The target was the Cupin type-1 domain of the vicilin-like seed storage protein At2g28490 from Arabidopsis thaliana.

Target sequence: YNIYDKKDKPSFDNKYGWSIALDYDDYKPLKHSGIGVYLVNLTAGAMMAPHMNPTATEYGIVLAGSGEIQVVFPNGTSAMNTRVSVGDVFWIPRYFAFCQIASRTGPFEFVGFTTSAHKNRPQFLVGSNSLLRTLNLTSLSIAFGVDEETMR

Starting minibinder sequence: SFDEDDYFINLDDFDIEEFKKYIIHLIKKFYKENGQEDLGDELEEMIEGMDDDEFEEFLKKNYPVEYKFLKFYQEYVQ

Predicted structure:
């Protein structure tokens, strides 16, 4: 399956960027792997707005250009950013809020995987999930404990 | 105004007033989807009445994740 063949049915699209996602309804073998596939293209100086994935962790690799990945902890207590360019790999744990920013020098394109084969539904108002943080405090504490040094 | 596909933003055109409009859009969408559209409308009216300092304090208290992104964007575009 060529993910560029899905460009006529983007998940999100405007003059500053587009994204496409492949789930098991598009490509049945993904049901067996348990992953989804995504591709994002941003115009120079554009951003994919802050969001989080409530059901999956995200992994990405830069295909073209350069940019910045900004990450905020689920409770808003800390933030970090990382500059990335072609061939660099990044990952965003489930529930961590993040955005991707294209360099002003040119377009920024990256491809990756999510840890679910179901249709991905990112949440763009991350603070609206404050009840989930409260109800899942034990789960969030375990996640922080495992990845605390990476998040520093 | 923003629609469902307005999640890609040019940072050179994106100041605190545009960020406020974006946050209002997300709040209204969230509460409409949860059957609480009246609460979304009340929050919109309250936020539209805020000046920049009031809005930043509102975010810092109630939406700390979004506050961090606002502060980061303000530094990034400088």
């Amino acid at each position: 399956y060529n993910i560029y063949d899905k460009k006529d049915k983007p998940s999100f699209d405007n003059k500053y960027g587009w994204s496409i996602a492949l789930d098991y309804d598009d490509y049945k073998p993904l049901k067996h792997s348990g992953i989804g596939v995504y591709l994002v293209n941003l115009t120079a100086g554009a951003m994919m707005a802050p969001h989080m994935n409530p059901t999956a962790t995200e992994y990405g690799i830069v295909l073209a250009g350069s940019g910045e990945i900004q990450v905020v902890f689920p409770n808003g207590t800390s933030a970090m950013n990382t500059r990335v360019s072609v061939g660099d790999v990044f990952w965003i744990p489930r529930y961590f809020a993040f955005c991707q920013i294209a360099s002003r020098t040119g377009p920024f394109e990256f491809v990756g995987f999510t840890t679910s084969a179901h249709k991905n539904r990112p949440q763009f108002l991350v603070g609206s999930n404050s009840l989930l943080r409260t109800l899942n405090l034990t789960s969030l504490s375990i996640a922080f404990g495992v990845d605390e040094e990476t998040m520093r | 105004s923003f629609d469902e596909d307005d999640y890609f933003i040019n940072l050179d055109d994106f100041d605190i007033e545009e960020f406020k409009k974006y946050i209002i859009h997300l709040i209204k969408k969230f509460y409409k989807e949860n059957g609480q559209e009246d609460l979304g409308d009340e929050l919109e009216e309250m936020i539209e009445g805020m000046d920049d300092d009031e809005f930043e304090e509102f975010l810092k208290k109630n939406y700390p994740v979004e506050y961090k992104f606002l502060k980061f964007y303000q530094e990034y575009v400088q």

The structures and effects described here are a model's predictions, plausible but untested by experiment.

## Candidate 1

The starting design, the first parent, received D5F, L26A, F69L and Y76L. Binder Asp5 had grazed the target, while Leu26 touched target Phe124 and Leu125, Phe69 filled a site including target Pro50, Val72 and Phe98, and Tyr76 met target Ile101.

Predicted binding was much weaker, and the swaps were dropped. No reliable pose emerged, but shrinking three contact residues probably removed too much packing.

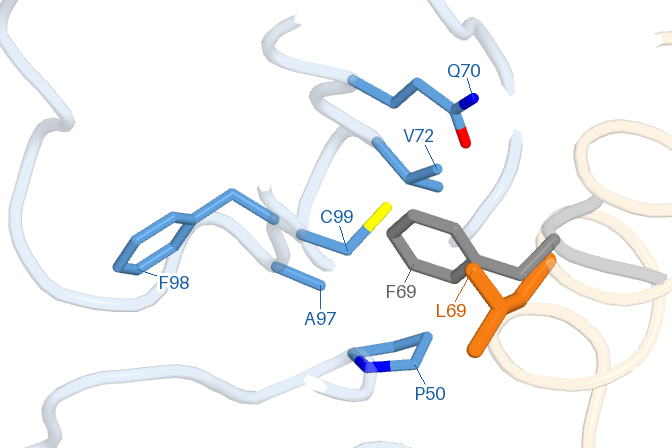
F69L overlaid on the parent's pose near target Pro50, Val72 and Phe98, with the old side chain gray, the new one orange and target residues blue. Dashes in these pictures mark polar contacts in a single prediction; the text counts only contacts that most of the models share.

## Candidate 2

Next came I9L, L26Q and F30Y. Binder Ile9, in a strand, shared a backbone hydrogen bond with target Met47. In the binder's first helix, Leu26 covered target Phe124 and Leu125, and Phe30 met target Ser128.

This candidate came out behind. Binder Leu9 kept the bond and added target Ala49, but Gln26 lost target Leu125 and Tyr30 had no lasting contact. Polar glutamine may have suited the hydrophobic patch poorly.

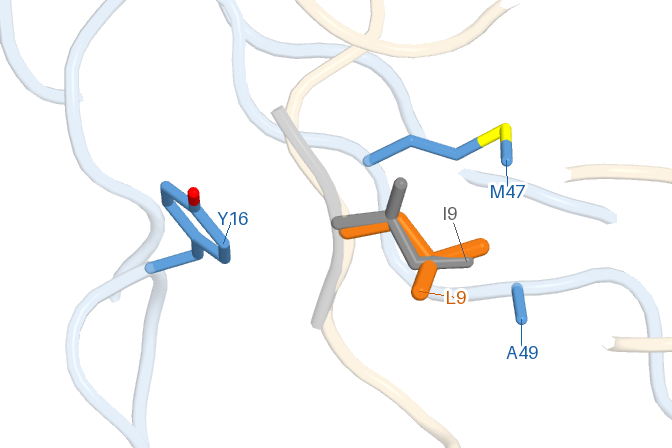
I9L beside target Tyr16, Met47 and Ala49.

## Candidate 3

E4S changed a loop residue that grazed target Phe12, and V65M a fourth-helix residue resting on target Val72 and Val126.

Predicted binding weakened. Binder Ser4 hydrogen-bonded to target Asp13 and Asn14, and Met65 reached target Asn75, Ala97 and Leu125. However, the binder moved, and its Tyr22 and Leu26 lost their packing, perhaps displaced by the longer methionine.

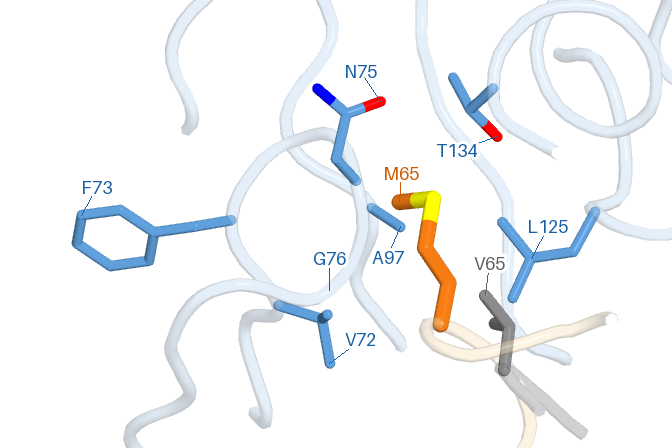
V65M among target Val72, Asn75, Ala97 and Leu125.

## Candidate 4

D5S was paired with F8V. Binder Asp5 was peripheral, whereas Phe8 nestled among target residues including Phe12, Tyr16, Trp18, Leu42 and Met48.

The pair fell behind the parent in the prediction. Binder Ser5 made a backbone hydrogen bond to target Asn14, but Val8 lost its own and kept only target Phe12, Tyr16 and Met48. Valine was probably too small for the site.

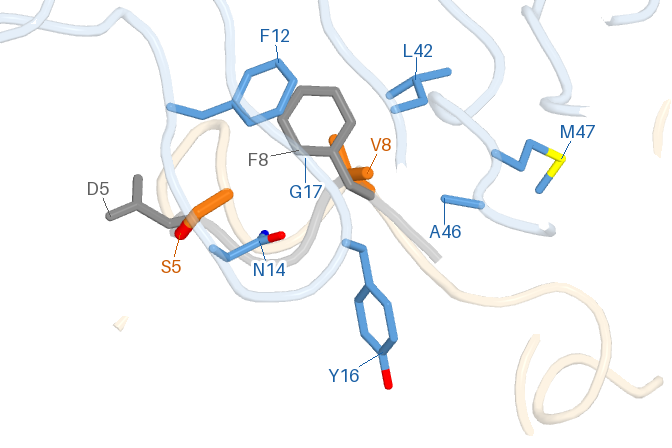
F8V and D5S near target Phe12, Asn14, Tyr16 and Leu42.

## Candidate 5

This candidate combined Y7W, V65D and F72V. Binder Tyr7 had lain against target Phe12 and Phe124, Val65 against target Val72 and Val126, and Phe72 against target Gln70 and Asn81.

It came out far behind in the prediction, with no dependable pose to inspect. Burying aspartate between valines would be costly, though either other swap could have contributed.

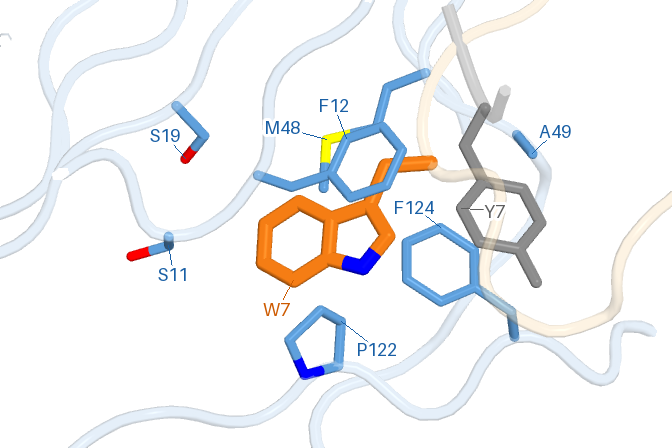
Y7W beside target Phe12, Ala49 and Phe124.

## Candidate 6

The starting design next received I9L, L11I, F14M and E42L. Binder Ile9 and Leu11 had formed backbone hydrogen bonds with target Met47 and Gly45, respectively, and Leu11 also touched target Met47 and Ile101. Binder Phe14 and Glu42 had no lasting target contacts.

Predicted binding was stronger, and this became the parent. Both bonds survived, with binder Leu9 reaching target Ala49 and Ile11 resting on target Gly45 and Ile101. Binder Met14 met target Met47, and binder Leu42, in the second helix, met target Phe144. Broader hydrophobic contact probably helped, although no single swap could be credited.

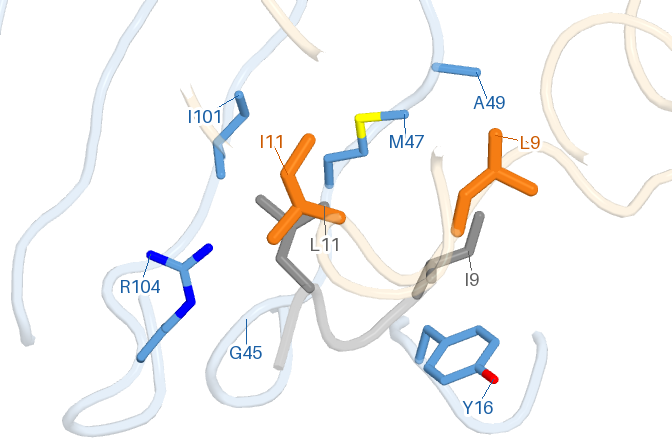
I9L and L11I along target Gly45, Met47, Ala49 and Ile101.

## Candidate 7

The swaps were D12L, F30L, E66R and F72K. Binder Asp12 had formed a salt bridge with target Arg104, and Glu66 a hydrogen bond to the backbone of target Val126. Binder Phe30 touched target Gly127 and Ser128, and Phe72 touched target Glu68, Gln70, Asn81 and Ile101.

Predicted binding fell sharply, and the binder could not be placed reliably. Removing both carboxylates plausibly mattered, since neither leucine nor arginine can take over their interactions.

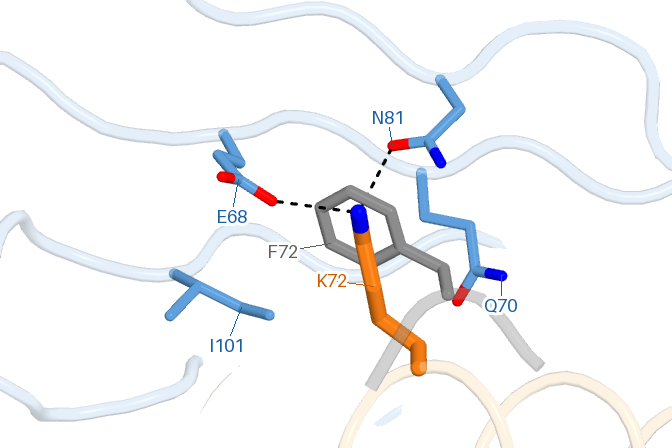
F72K among target Glu68, Gln70, Asn81 and Ile101.

## Candidate 8

I23G altered a first-helix residue touching target Val126, and N62E a third-helix residue skimming target Leu135.

Predicted binding was essentially unchanged, so the parent stayed. Binder Gly23 made no lasting contact, and Glu62 only brushed target Ser128 and Leu131. Neither original side chain seemed essential.

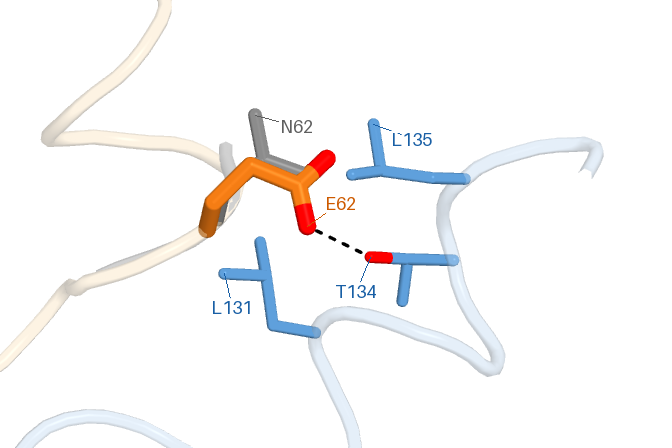
N62E near target Leu131, Thr134 and Leu135.

## Candidate 9

L26W, L42V and N62I came together. Binder Leu26 had touched target Phe124, binder Leu42 had touched target Phe144, and Asn62 had skimmed target Leu135.

The prediction put this candidate far behind. Binder Trp26 covered target Phe124 and Leu125, Val42 met target Thr150 and Met151, and Ile62 reached target Phe144, while binder Phe8, Glu66 and Phe72 each lost some packing. These contacts did not clearly explain so large a loss.

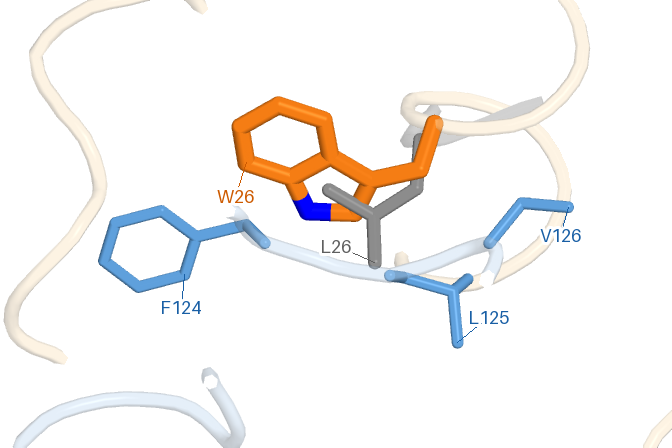
L26W beside target Phe124, Leu125 and Val126.

## Candidate 10

Three aromatic residues changed through F30Y, Y63F and F72L. Binder Phe30 had met target Gly127 and Ser128, loop residue Tyr63 had met target Val126 and Ser130, and Phe72 had lain around target Gln70.

The candidate came out ahead in the prediction and replaced the parent. Binder Tyr30 and Phe63 both reached target Leu132, with Phe63 also touching target Leu125 and Ser128. Binder Leu72 rested on target Gln70 and Ala79, and binder Leu39 gained target Asn136 and Leu137. Together, the swaps may have seated the binder better against this leucine-rich stretch.

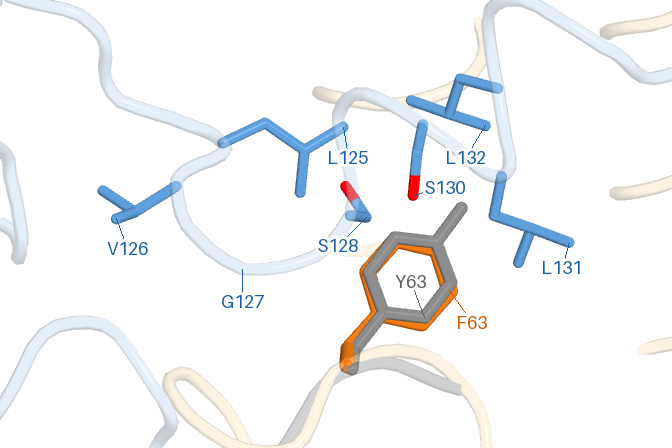
Y63F among target Leu125, Ser128 and Leu132.

## Candidate 11

I11Y and N62H followed. Binder Ile11 had touched target Gly45, Met47 and Ile101, and Asn62 now lay against target Leu131.

Predicted binding was weaker. Binder His62 kept that contact, and Tyr11 added a hydrogen bond to target Gln70, but binder Tyr73 lost target Met47, Pro50 and Gln70. The new ring probably crowded its neighbour out.

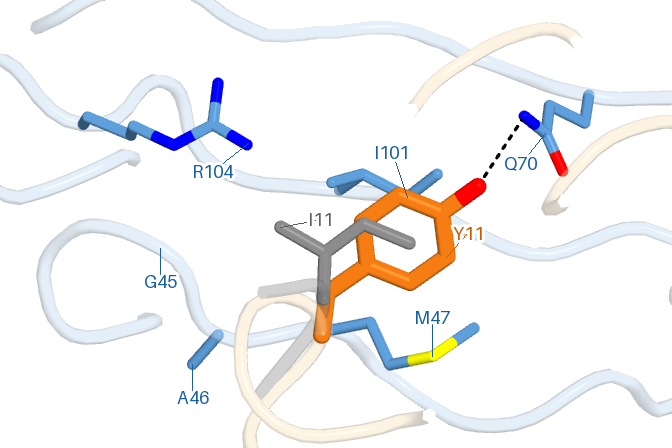
I11Y near target Met47, Gln70 and Ile101.

## Candidate 12

This candidate carried I11E, L42I, F63Y and L72G. Binder Ile11 had been backbone-bonded to target Gly45, and binder Leu42 had touched target Leu140 and Met151. Binder Phe63 lay on target Leu125, Ser128 and Leu132, and Leu72 on target Gln70 and Ala79.

It trailed the parent in the prediction. In an altered pose, binder Glu11 formed a salt bridge with target Arg104 and Gly72 a backbone hydrogen bond to target Gln70, while Ile42 and Tyr63 largely disengaged. The polar gains apparently did not repay the lost packing.

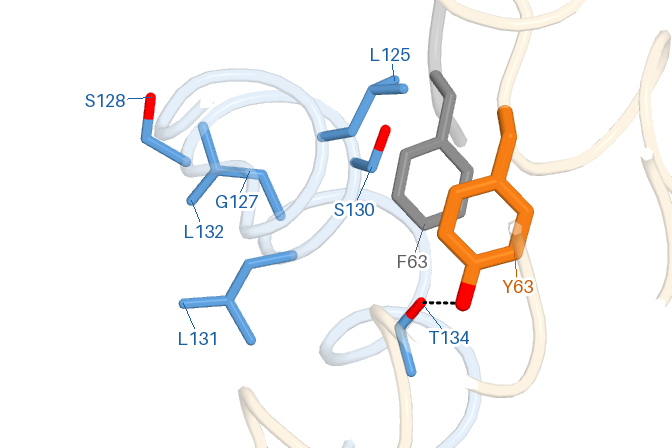
F63Y near target Leu125, Leu132 and Thr134.

## Candidate 13

Y7M and L9F changed residues backbone-bonded to target Ala49 and Met47, respectively. Binder Tyr7 also touched target Phe12 and Phe124, and Leu9 touched target Met47 and Ala49.

The result was weaker predicted binding. Both replacements kept these contacts, leaving the cause unclear, although binder Asp6 lost a hydrogen bond to target Asn14 and Asp12 lost packing against target Arg104.

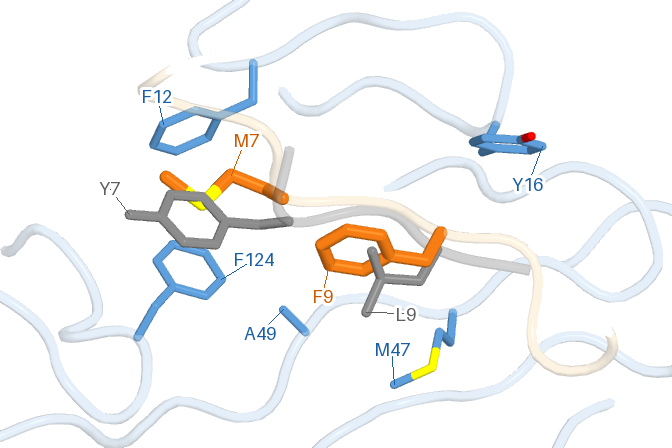
Y7M and L9F beside target Phe12, Met47, Ala49 and Phe124.

## Candidate 14

N10L was combined with Y73F. In the binder's strand, Asn10 had touched target Tyr16. In its fourth helix, Tyr73 had met target Met47, Pro50, Gln70 and Cys99.

Predicted binding strengthened, and both swaps were carried forward. Binder Leu10 added target Gly45, Phe73 kept its partners, and Tyr76 regained target Arg104. Shedding an amide and a hydroxyl may have made burial cheaper, though their effects were not separated.

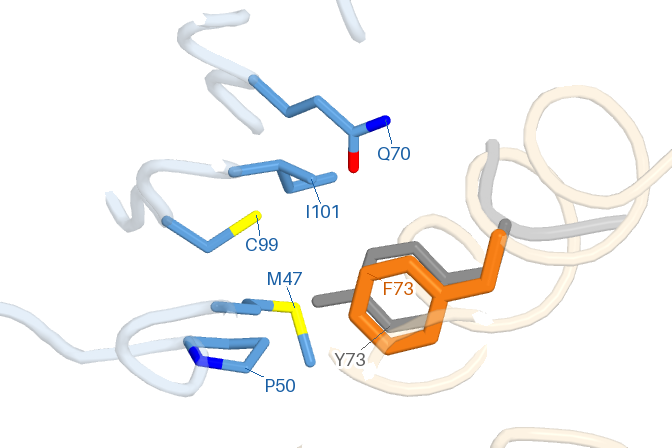
Y73F among target Met47, Pro50, Gln70 and Cys99.

## Candidate 15

The swaps were F8W, E66G, F73G and V77L. Binder Phe8 had filled the site around target Trp18, and Glu66 had hydrogen-bonded to the backbone of target Val126 and Gly127. Binder Phe73 covered target Met47 and Pro50, while Val77 grazed target Arg104.

Much weaker binding was predicted. Binder Trp8 lost target Trp18 and the backbone bond to target Asn14, neither glycine held a contact, and Leu77 remained peripheral. Tryptophan was perhaps too bulky, and the glycines may also have loosened the helix.

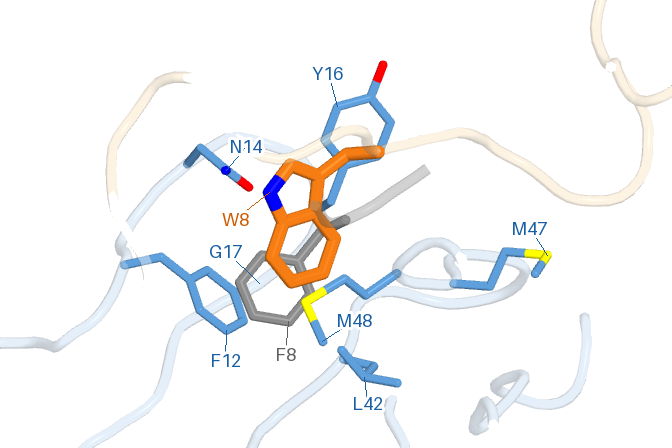
F8W among target Phe12, Tyr16, Leu42 and Met48.

## Candidate 16

D13E changed a loop residue skimming target Tyr16. F69P changed the fourth-helix ring surrounded by target Pro50, Gln70, Val72 and Ala97 through Cys99.

This pair came out far behind in the prediction. Binder Glu13 hydrogen-bonded to target Tyr16, but Pro69 reached only target Met47 and Pro50. Proline probably left the site underfilled and disturbed the helix.

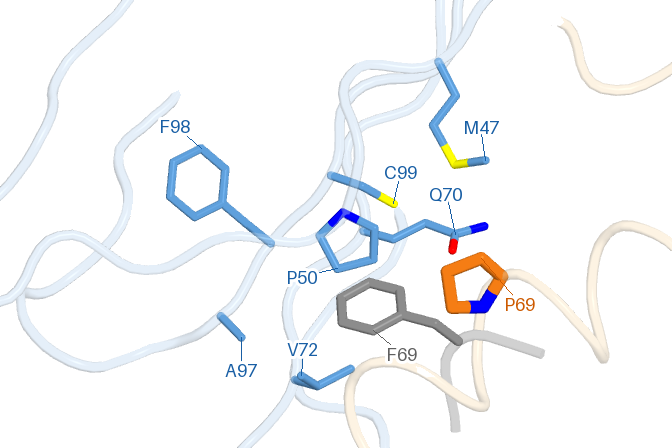
F69P near target Met47, Pro50, Val72 and Phe98.

## The final design

Candidate 14 was the best overall, far ahead of the start in the prediction. It carried I9L, N10L, L11I, F14M, F30Y, E42L, Y63F, F72L and Y73F.

Final sequence: SFDEDDYFLLIDDMDIEEFKKYIIHLIKKYYKENGQEDLGDLLEEMIEGMDDDEFEEFLKKNFPVEYKFLKLFQEYVQ

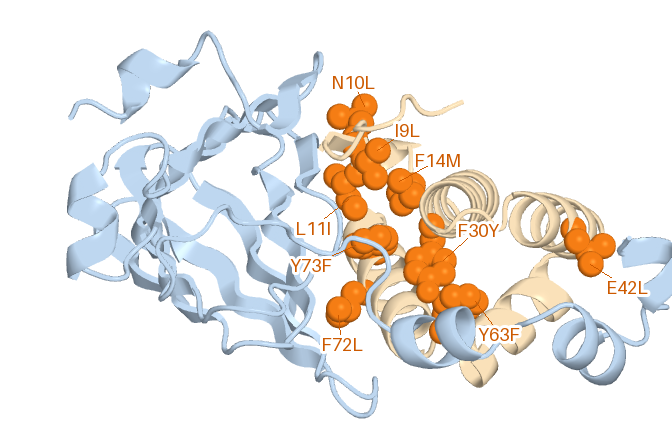
The final complex, with the target pale blue, the binder pale orange and side chains that differ from the start as orange spheres.

The predictions favored a binder whose positions 7, 9 and 11 paired through their backbones with target Ala49, Met47 and Gly45. The preferred side chains there were Tyr7, an anchoring Phe8 and aliphatic residues at 9 to 11, followed by Asp12 facing target Arg104.

In the binder's fourth helix, they favored compact Val65, Glu66 to bond with the target backbone, and phenylalanines at 69 and 73 around target Pro50 and Cys99, with leucine sufficient at 72. Binder Leu26, Tyr30, Leu42 and Phe63 extended the packing across hydrophobic target residues from Phe124 to Met151.

The predictions disfavored resizing binder Phe8, Leu26, Val65 or Phe69, placing a ring or charge at 11, and putting glycine or proline on the fourth helix's contact face, though each lesson came from combined swaps. New hydrogen bonds and salt bridges did not appear to compensate for lost hydrophobic packing.